Client: How does a nanobody grip a site that mixes greasy side chains with acidic ones and exposed backbone? My target is a DUF4242 domain-containing protein from Actinomadura.

Target sequence: MPRYLVQRNFADGLFIPVDADGAKACLDVVEENAKHGVTWVHSYVSPDKSVSYCIYDGPSPAAIREAAQAANLPADQITEVSVLDPYFYH

Starting nanobody: EVQLVESGGGQVETGGSLRLSCQASGSKFSLILMAWFRQRPGKEREFVATIYWASGPTTYGSSVKGRFTISRDNAKSTVYLQMNSLKPEDTAVYYCYARGLGSGSWGQGTQVTVSS

This is the structural model for those sequences.
């Protein structure tokens, strides 16, 4: 499965409260992504919440864009990437 | 995208009541909260009330606390503002706001006019 780095820019800022509402919203995104063959691995978020860098496994950039559109999330830049992990060098 | 349509505005006498409605449609993917704001003549847009969509907690602006009540009907994707004991100072355009994970959306507004 190809891996992608998805940059998302948020003019209004990313809003995920640490409570039941935030949790439900994240789970709904995971469920929507699954309809497109897209799996969320993890994300990095800037301190001011204006940018996220999300790591996804998925079949294509088009699937990533379709999943993002369905979830009302931006997908400003999508780059196919490979994992480089120090553990691989043992 | 989420589309918001407000209704229920109009003219009412001081001391009267109105109930505003705001229906969310379109891409209604997982709202975090919905809110009411208002813009009084010659003033900036100000906060009125918020309700967390899934869990239900509410917060009110100080000028409306005790007189206004926000509520929701998740099945209808609708939020309400019950406005009681209305004053001329409550005359404003009332805006619905919906906040999701990545963005917020505004309605077009509905006019409320409270006559003396």
């Amino acid at each position: 499965m190809p891996r992608y780095l998805v940059q998302r820019n948020f003019a209004d800022g990313l809003f995920i409260p640490v409570d039941a509402d935030g949790a439900k919203a994240c789970l709904d995104v995971v469920e929507e992504n699954a309809k497109h063959g897209v799996t969320w691995v993890h994300s990095y978020v800037s301190p001011d919440k204006s940018v996220s860098y999300c790591i996804y496994d998925g079949p294509s950039p088009a699937a990533i864009r379709e999943a993002a559109q369905a979830a009302n999330l931006p997908a400003d830049q999508i780059t196919e990437v490979s994992v480089l992990d120090p553990y691989f060098y043992h | 995208e989420v589309q918001l349509v407000e209704s229920g505005g109009g003219q009412v006498e001081t001391g009267g009541s109105l109930r505003l409605s705001c229906q969310a449609s379109g891409s209604k993917f997982s709202l975090i909260l919905m809110a009411w704001f208002r813009q009084r003549p010659g003033k900036e847009r100000e906060f009125v009330a918020t309700i967390y969509w899934a869990s239900g907690p509410t917060t009110y602006g100080s000028s409306v606390k005790g007189r206004f009540t926000i509520s929701r009907d998740n099945a209808k994707s609708t939020v309400y503002l019950q406005m009681n004991s209305l004053k001329p100072e409550d005359t404003a355009v009332y805006y619905c706001y919906a906040r999701g994970l990545g963005s917020g959306s505004w309605g077009q507004g509905t006019q409320v006019t409270v006559s003396s």

Consultant: It has to cover nonpolar surface without stranding polar groups. Every structure and binding effect discussed here is computed, not measured. Numbering runs sequentially along each chain, not by an antibody scheme. Each variant is compared with the template, the best design so far.

Client: Binder Ser55 in CDR2 hydrogen-bonds to target Asp21, and Gly104 in CDR3 to target Asp12. Are Ser55Ile and Gly104Ser likely to harm binding?

Consultant: No, likely neutral, so the template stays. Ile55 trades a side-chain bond for contact with target Ala20, while Ser104 adds a bond to Asp12, perhaps compensating.

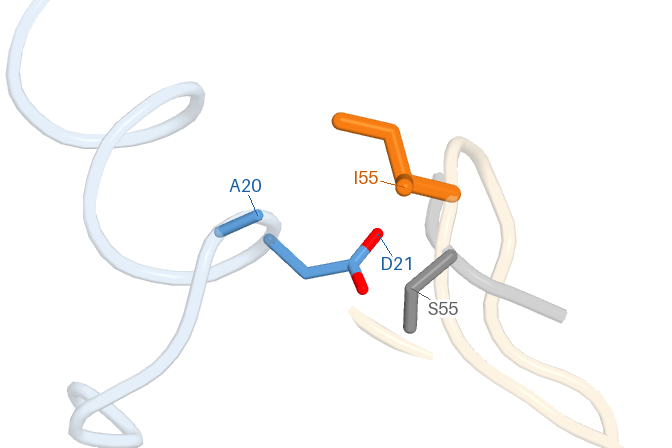
Ser55Ile beside target Ala20 and Asp21, with old side chains gray, new ones orange and target residues blue. Here and below, any dashes link polar atoms that lie close in one sampled model; the discussion ignores those that don't recur across predictions.

Client: Binder Tyr52 rests on target Asp21, while Leu101 touches Ile16 and Ala25 and pairs backbones with Phe15. How do Tyr52Leu and Leu101Asp alter recognition?

Consultant: Predicted recognition worsens sharply, and no reliable pose emerges. Burying a carboxylate among nonpolar residues is a plausible cause.

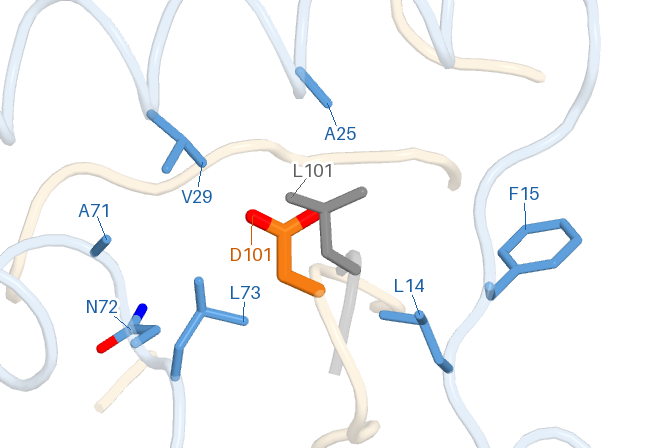
Leu101Asp overlaid on the earlier pose, near target Phe15, Ala25 and Val29.

Client: Would Ser55Tyr and Arg99Lys make the binder better? Ser55 bonds to target Asp21; Arg99 bonds to the Asp12 and Gly13 backbone and lies against Phe15.

Consultant: Probably not; it looks worse. Tyr55 reaches Ala20 but loses serine's side-chain bond, and Lys99 releases Asp12. Either loss could matter.

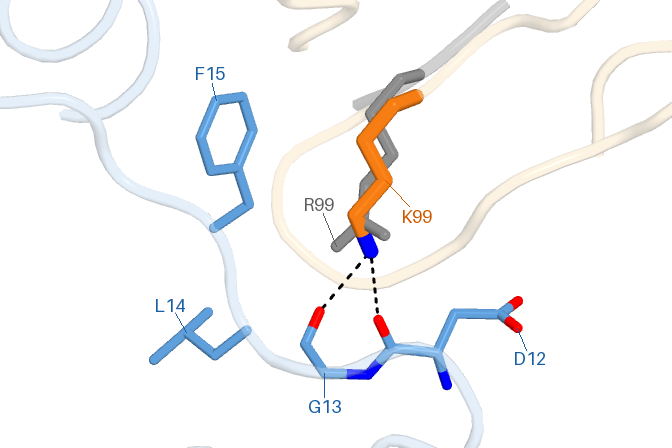
Arg99Lys near target Asp12, Gly13 and Phe15.

Client: Are Leu101Met and Gly102Ala likely to be harmful? Leu101 sits against target Ile16 and Ala25, and Gly102 only grazes the surface around Phe10.

Consultant: No, likely beneficial, and this becomes the template. Met101 keeps the backbone pairing and extends to target Val29, while Ala102 meets Phe10. Together they probably fill nonpolar space more completely.

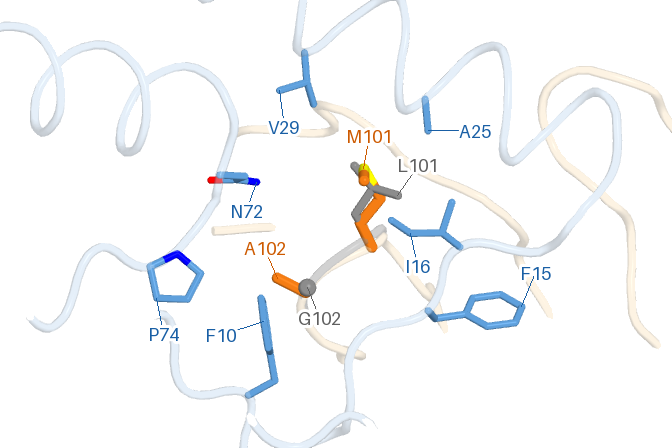
Leu101Met and Gly102Ala among target Phe10, Ile16, Ala25 and Val29.

Client: Binder Trp53 scarcely reaches target Asp21, and Ser103 scarcely reaches Asp12. What do Trp53Leu and Ser103Arg do to recognition?

Consultant: It is predicted to improve, so both carry forward. Leu53 stays peripheral, but Arg103 bonds to the backbone and side chain of target Asn72, and binder Ser30 gains a bond to Asp28. These polar links may explain the gain.

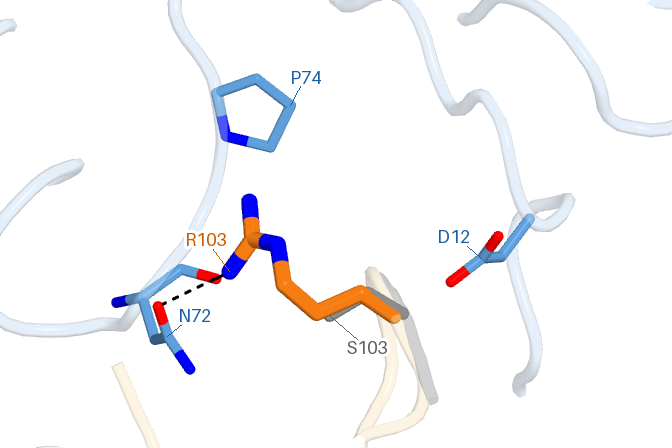
Ser103Arg near target Asp12, Asn72 and Pro74.

Client: Would Ile32Leu and Met101Leu help? Ile32 in CDR1 covers target Phe15, Pro17 and Ala25; Met101 reaches Val29.

Consultant: Probably not; the model looks worse. Leu32 adds target Asp21, Leu101 exchanges Val29 for Leu73, and binder Ser30 loses its Asp28 bond. Shape may matter as much as greasiness.

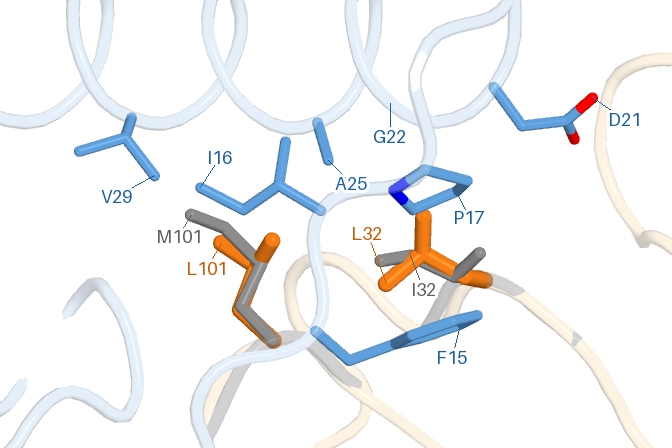
Met101Leu and Ile32Leu near target Phe15, Pro17, Ala25 and Val29.

Client: Binder Ser27 bonds through its backbone to target Asn72, while Tyr52 and Ala54 contact Asp21. Are Ser27His, Tyr52Lys and Ala54Phe likely to hurt?

Consultant: No, they likely help, and all enter the template. His27 has no stable contact, but Lys52 forms a salt bridge with target Asp19, and Phe54 spreads over Ala20, Asp21 and Lys24. Charge pairing and helix coverage probably share the credit.

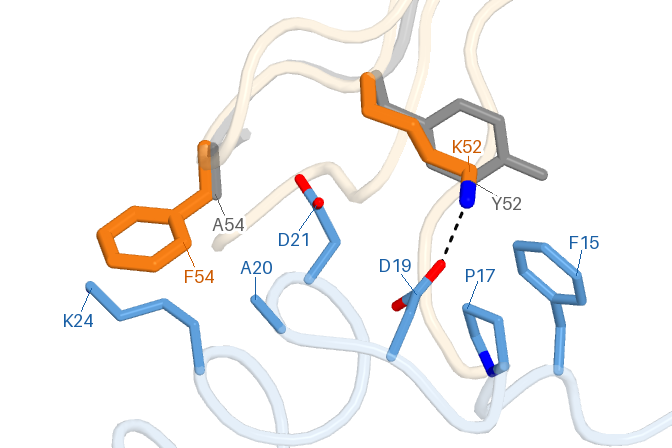
Ala54Phe and Tyr52Lys beside target Asp19, Ala20, Asp21 and Lys24.

Client: How do Phe29Met, Ile32Phe and Arg99Tyr alter recognition? In this template Phe29 touches target Ala71, Ile32 and Arg99 flank Phe15, and Arg99 bonds to Gly13.

Consultant: Predicted recognition is far worse, without a dependable pose. Two new rings might crowd Phe15, though that is conjecture.

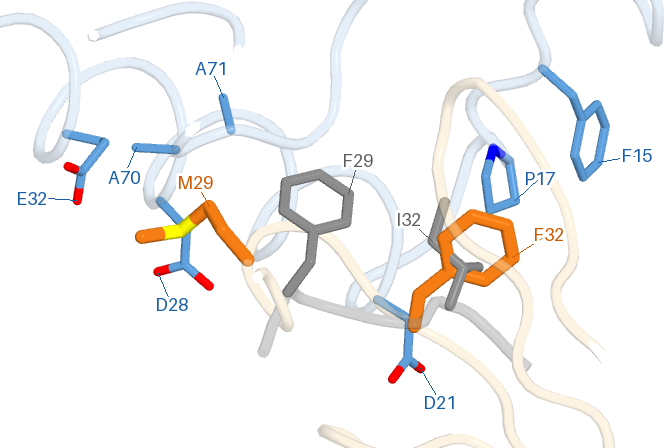
Phe29Met and Ile32Phe near target Phe15, Pro17 and Ala71.

Client: Would Lys52Met, Phe54Arg and Met101Trp improve things? Lys52 pairs with target Asp19, Phe54 covers the helix, and Met101 now nestles among Leu14, Ile16, Ala25, Cys26, Val29 and Leu73.

Consultant: Probably not; it looks much worse. The salt bridge disappears, and Arg54 leaves Ala20 while sitting beside the like-charged target Lys24. Trp101 reaches target Trp40 but may be too bulky.

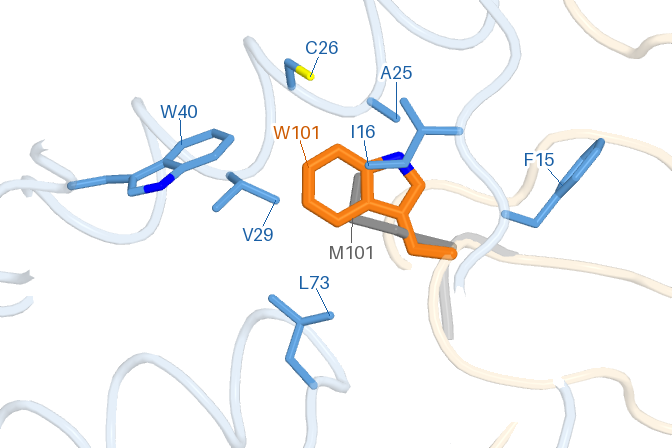
Met101Trp among target Ile16, Val29, Trp40 and Leu73.

Client: Are Ile32Thr and Gly100Val likely to be harmful? Ile32 spans target Phe15, Pro17 and Ala25, while Gly100 just brushes Phe15.

Consultant: Yes, likely very harmful. Thr32 loses Ala25, Val100 adds little contact, and bonds to target Asp28 and the Asn72 backbone vanish. Lost nonpolar cover or a strained CDR3 could be responsible.

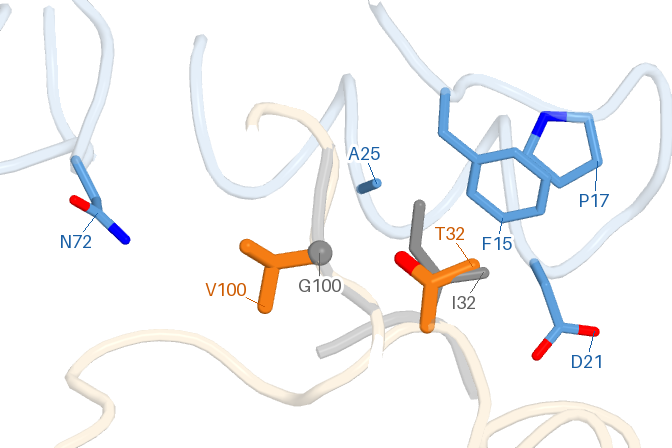
Ile32Thr and Gly100Val near target Phe15, Pro17, Ala25 and Asn72.

Client: With Ile32 on that same patch and Phe54 over target Ala20, Asp21 and Lys24, how do Ile32Leu and Phe54Tyr affect recognition?

Consultant: The prediction is much poorer. Tyr54 bonds to target Ala25 and Asp28, but Leu32 disengages and binder Lys52 loses its salt bridge. The binder seems to shift, and its new contacts do not compensate.

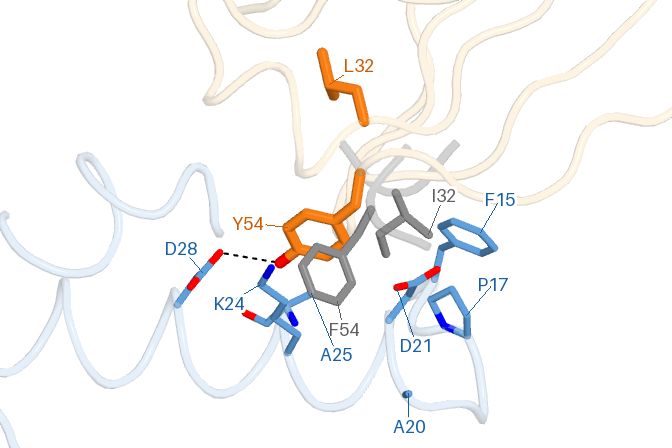
Phe54Tyr and Ile32Leu near target Pro17, Asp21, Ala25 and Asp28.

Client: Would Met101Ile and Arg103Ser make it better? Met101 fills the nonpolar pocket, and Arg103 bonds to target Asn72.

Consultant: Probably not; it looks unchanged, so the template stands. Ile101 touches less of the pocket and the Asn72 bonds go, while binder His27 gains a bond to target Ala70. Those lost contacts may be dispensable.

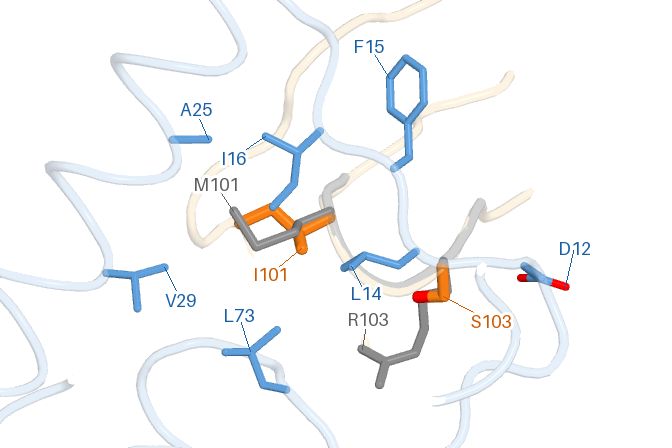
Met101Ile and Arg103Ser near target Asp12, Ile16, Ala25 and Leu73.

Client: Are Ser55Lys, Ala102Leu and Gly104Thr likely to do damage? The old residues meet target Asp21, Phe10 and Asp12, respectively.

Consultant: Yes, the predicted damage is large. Lys55 lacks serine's side-chain bond, and Thr104 keeps the backbone bond. Leu102 adds target Leu73 and Pro74, but binder Met101 loses Val29, suggesting that extra bulk displaces CDR3.

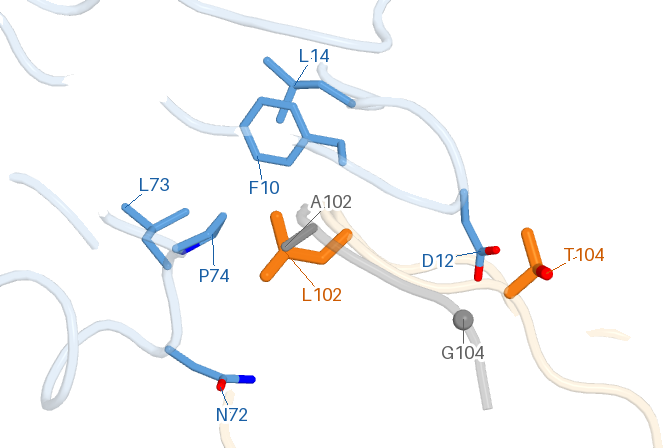
Ala102Leu and Gly104Thr near target Phe10, Asp12, Leu73 and Pro74.

Client: Phe29 leans on target Ala71, and Arg99 engages Gly13 and Phe15. How do Phe29Pro and Arg99Lys change recognition?

Consultant: It is expected to worsen. Pro29 touches Ala71 and Asn72, and Lys99 keeps arginine's partners, so the contacts do not explain the decline.

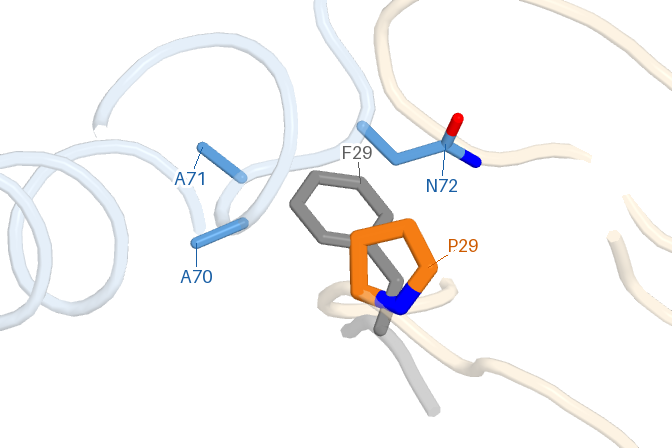
Phe29Pro beside target Ala70, Ala71 and Asn72.

Client: Would Ser30Lys and Leu33Trp be an improvement? Ser30 bonds to target Asp28, and Leu33 touches Phe15.

Consultant: Probably not; it looks worse. Lys30 touches Asp28 without a hydrogen bond or salt bridge, and Trp33 finds no new partner. The lost bond may be the cost.

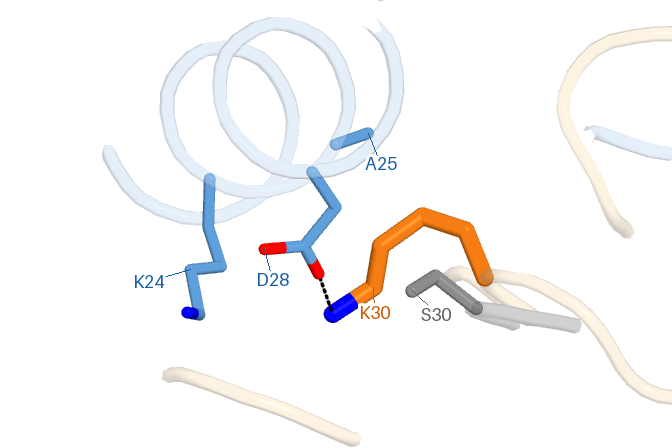
Ser30Lys near target Lys24, Ala25 and Asp28.

Client: Are Phe54Asn and Arg103Lys likely to be harmful? Phe54 covers target Ala20, Asp21 and Lys24, and Arg103 holds Asn72.

Consultant: Yes, likely harmful. Asn54 adds a bond to Asp21 but uncovers Ala20, and Lys103 turns from Asn72 to Asp12. Since serine was tolerated at 103, the lost ring is the likelier cause.

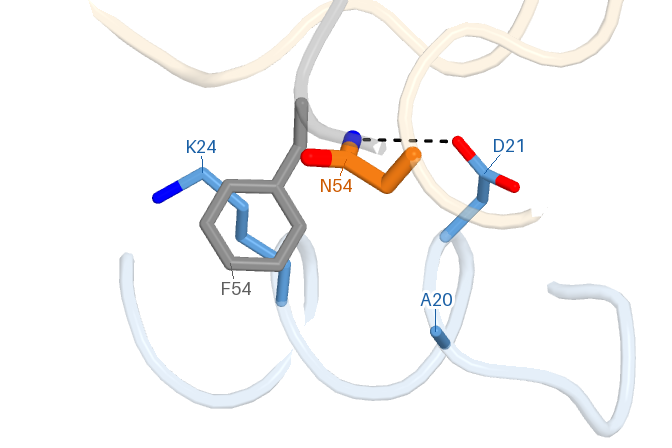
Phe54Asn beside target Ala20, Asp21 and Lys24.

Client: How do Ser30Arg, Phe54Val and Arg99Leu alter recognition? Ser30 bonds to target Asp28, Phe54 lies along the helix, and Arg99 bonds to Gly13.

Consultant: Modelled recognition falls steeply. Arg30 gains a salt bridge to Asp28 and Val54 keeps the same neighbours, but Leu99 cannot supply the Gly13 bond. That loss and valine's smaller surface may outweigh the bridge.

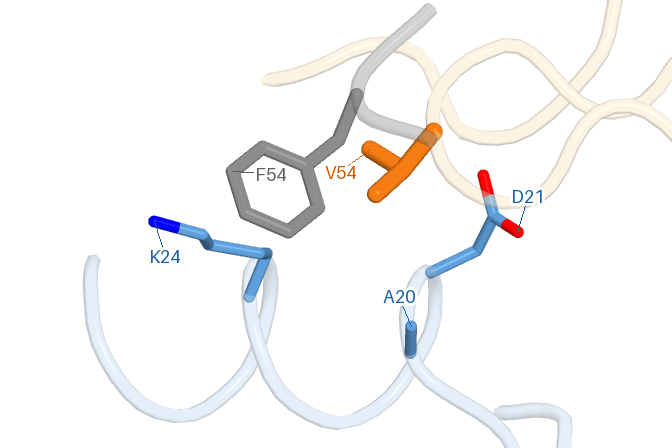
Phe54Val beside target Ala20, Asp21 and Lys24.

Client: Would Leu33Phe and Arg103Lys make the binder better? Leu33 contacts target Phe15, and Arg103 bonds to Asn72.

Consultant: Probably not; it looks about the same, and the template stays. Phe33 keeps Phe15, while Lys103 moves to Asp12, again suggesting that the Asn72 bonds are optional.

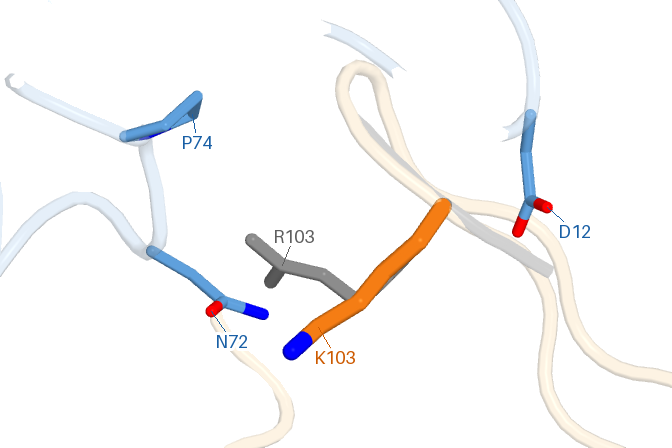
Arg103Lys near target Asp12, Asn72 and Pro74.

Client: Which design is best overall?

Consultant: The one carrying Ser27His, Tyr52Lys, Trp53Leu, Ala54Phe, Leu101Met, Gly102Ala and Ser103Arg. It is predicted to bind far better than the start, with a confidently modelled interface.

Final sequence: EVQLVESGGGQVETGGSLRLSCQASGHKFSLILMAWFRQRPGKEREFVATIKLFSGPTTYGSSVKGRFTISRDNAKSTVYLQMNSLKPEDTAVYYCYARGMARGSWGQGTQVTVSS

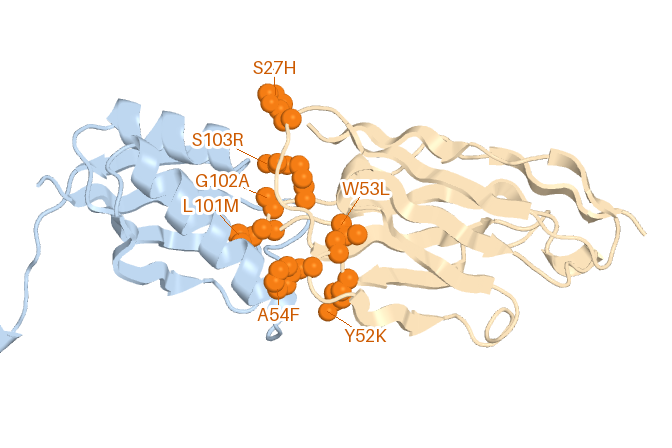
The final complex, with the target pale blue, the binder pale orange and side chains that differ from the start as orange spheres.

Client: What does this target want from a binder?

Consultant: The predictions favor a nonpolar core with polar anchors, although substitutions always came in groups, so individual roles are inferred. Binder position 101 suits methionine or a similar aliphatic residue, pairing backbones with target Phe15 and filling the pocket by Ile16 and Ala25. Ile32 and Arg99 flank Phe15, and every variant replacing either fares worse. Small residues suit 100 and 102.

Along the target helix, the models favor Phe54 over Ala20 and Lys24, Lys52 opposite Asp19, and serines at 55 and 30 for Asp21 and Asp28. Position 103 is more forgiving, and 33 accepts leucine or phenylalanine. The predictions argue against charge or great bulk at 101, polar replacements for Phe54, and added contacts that disturb existing ones.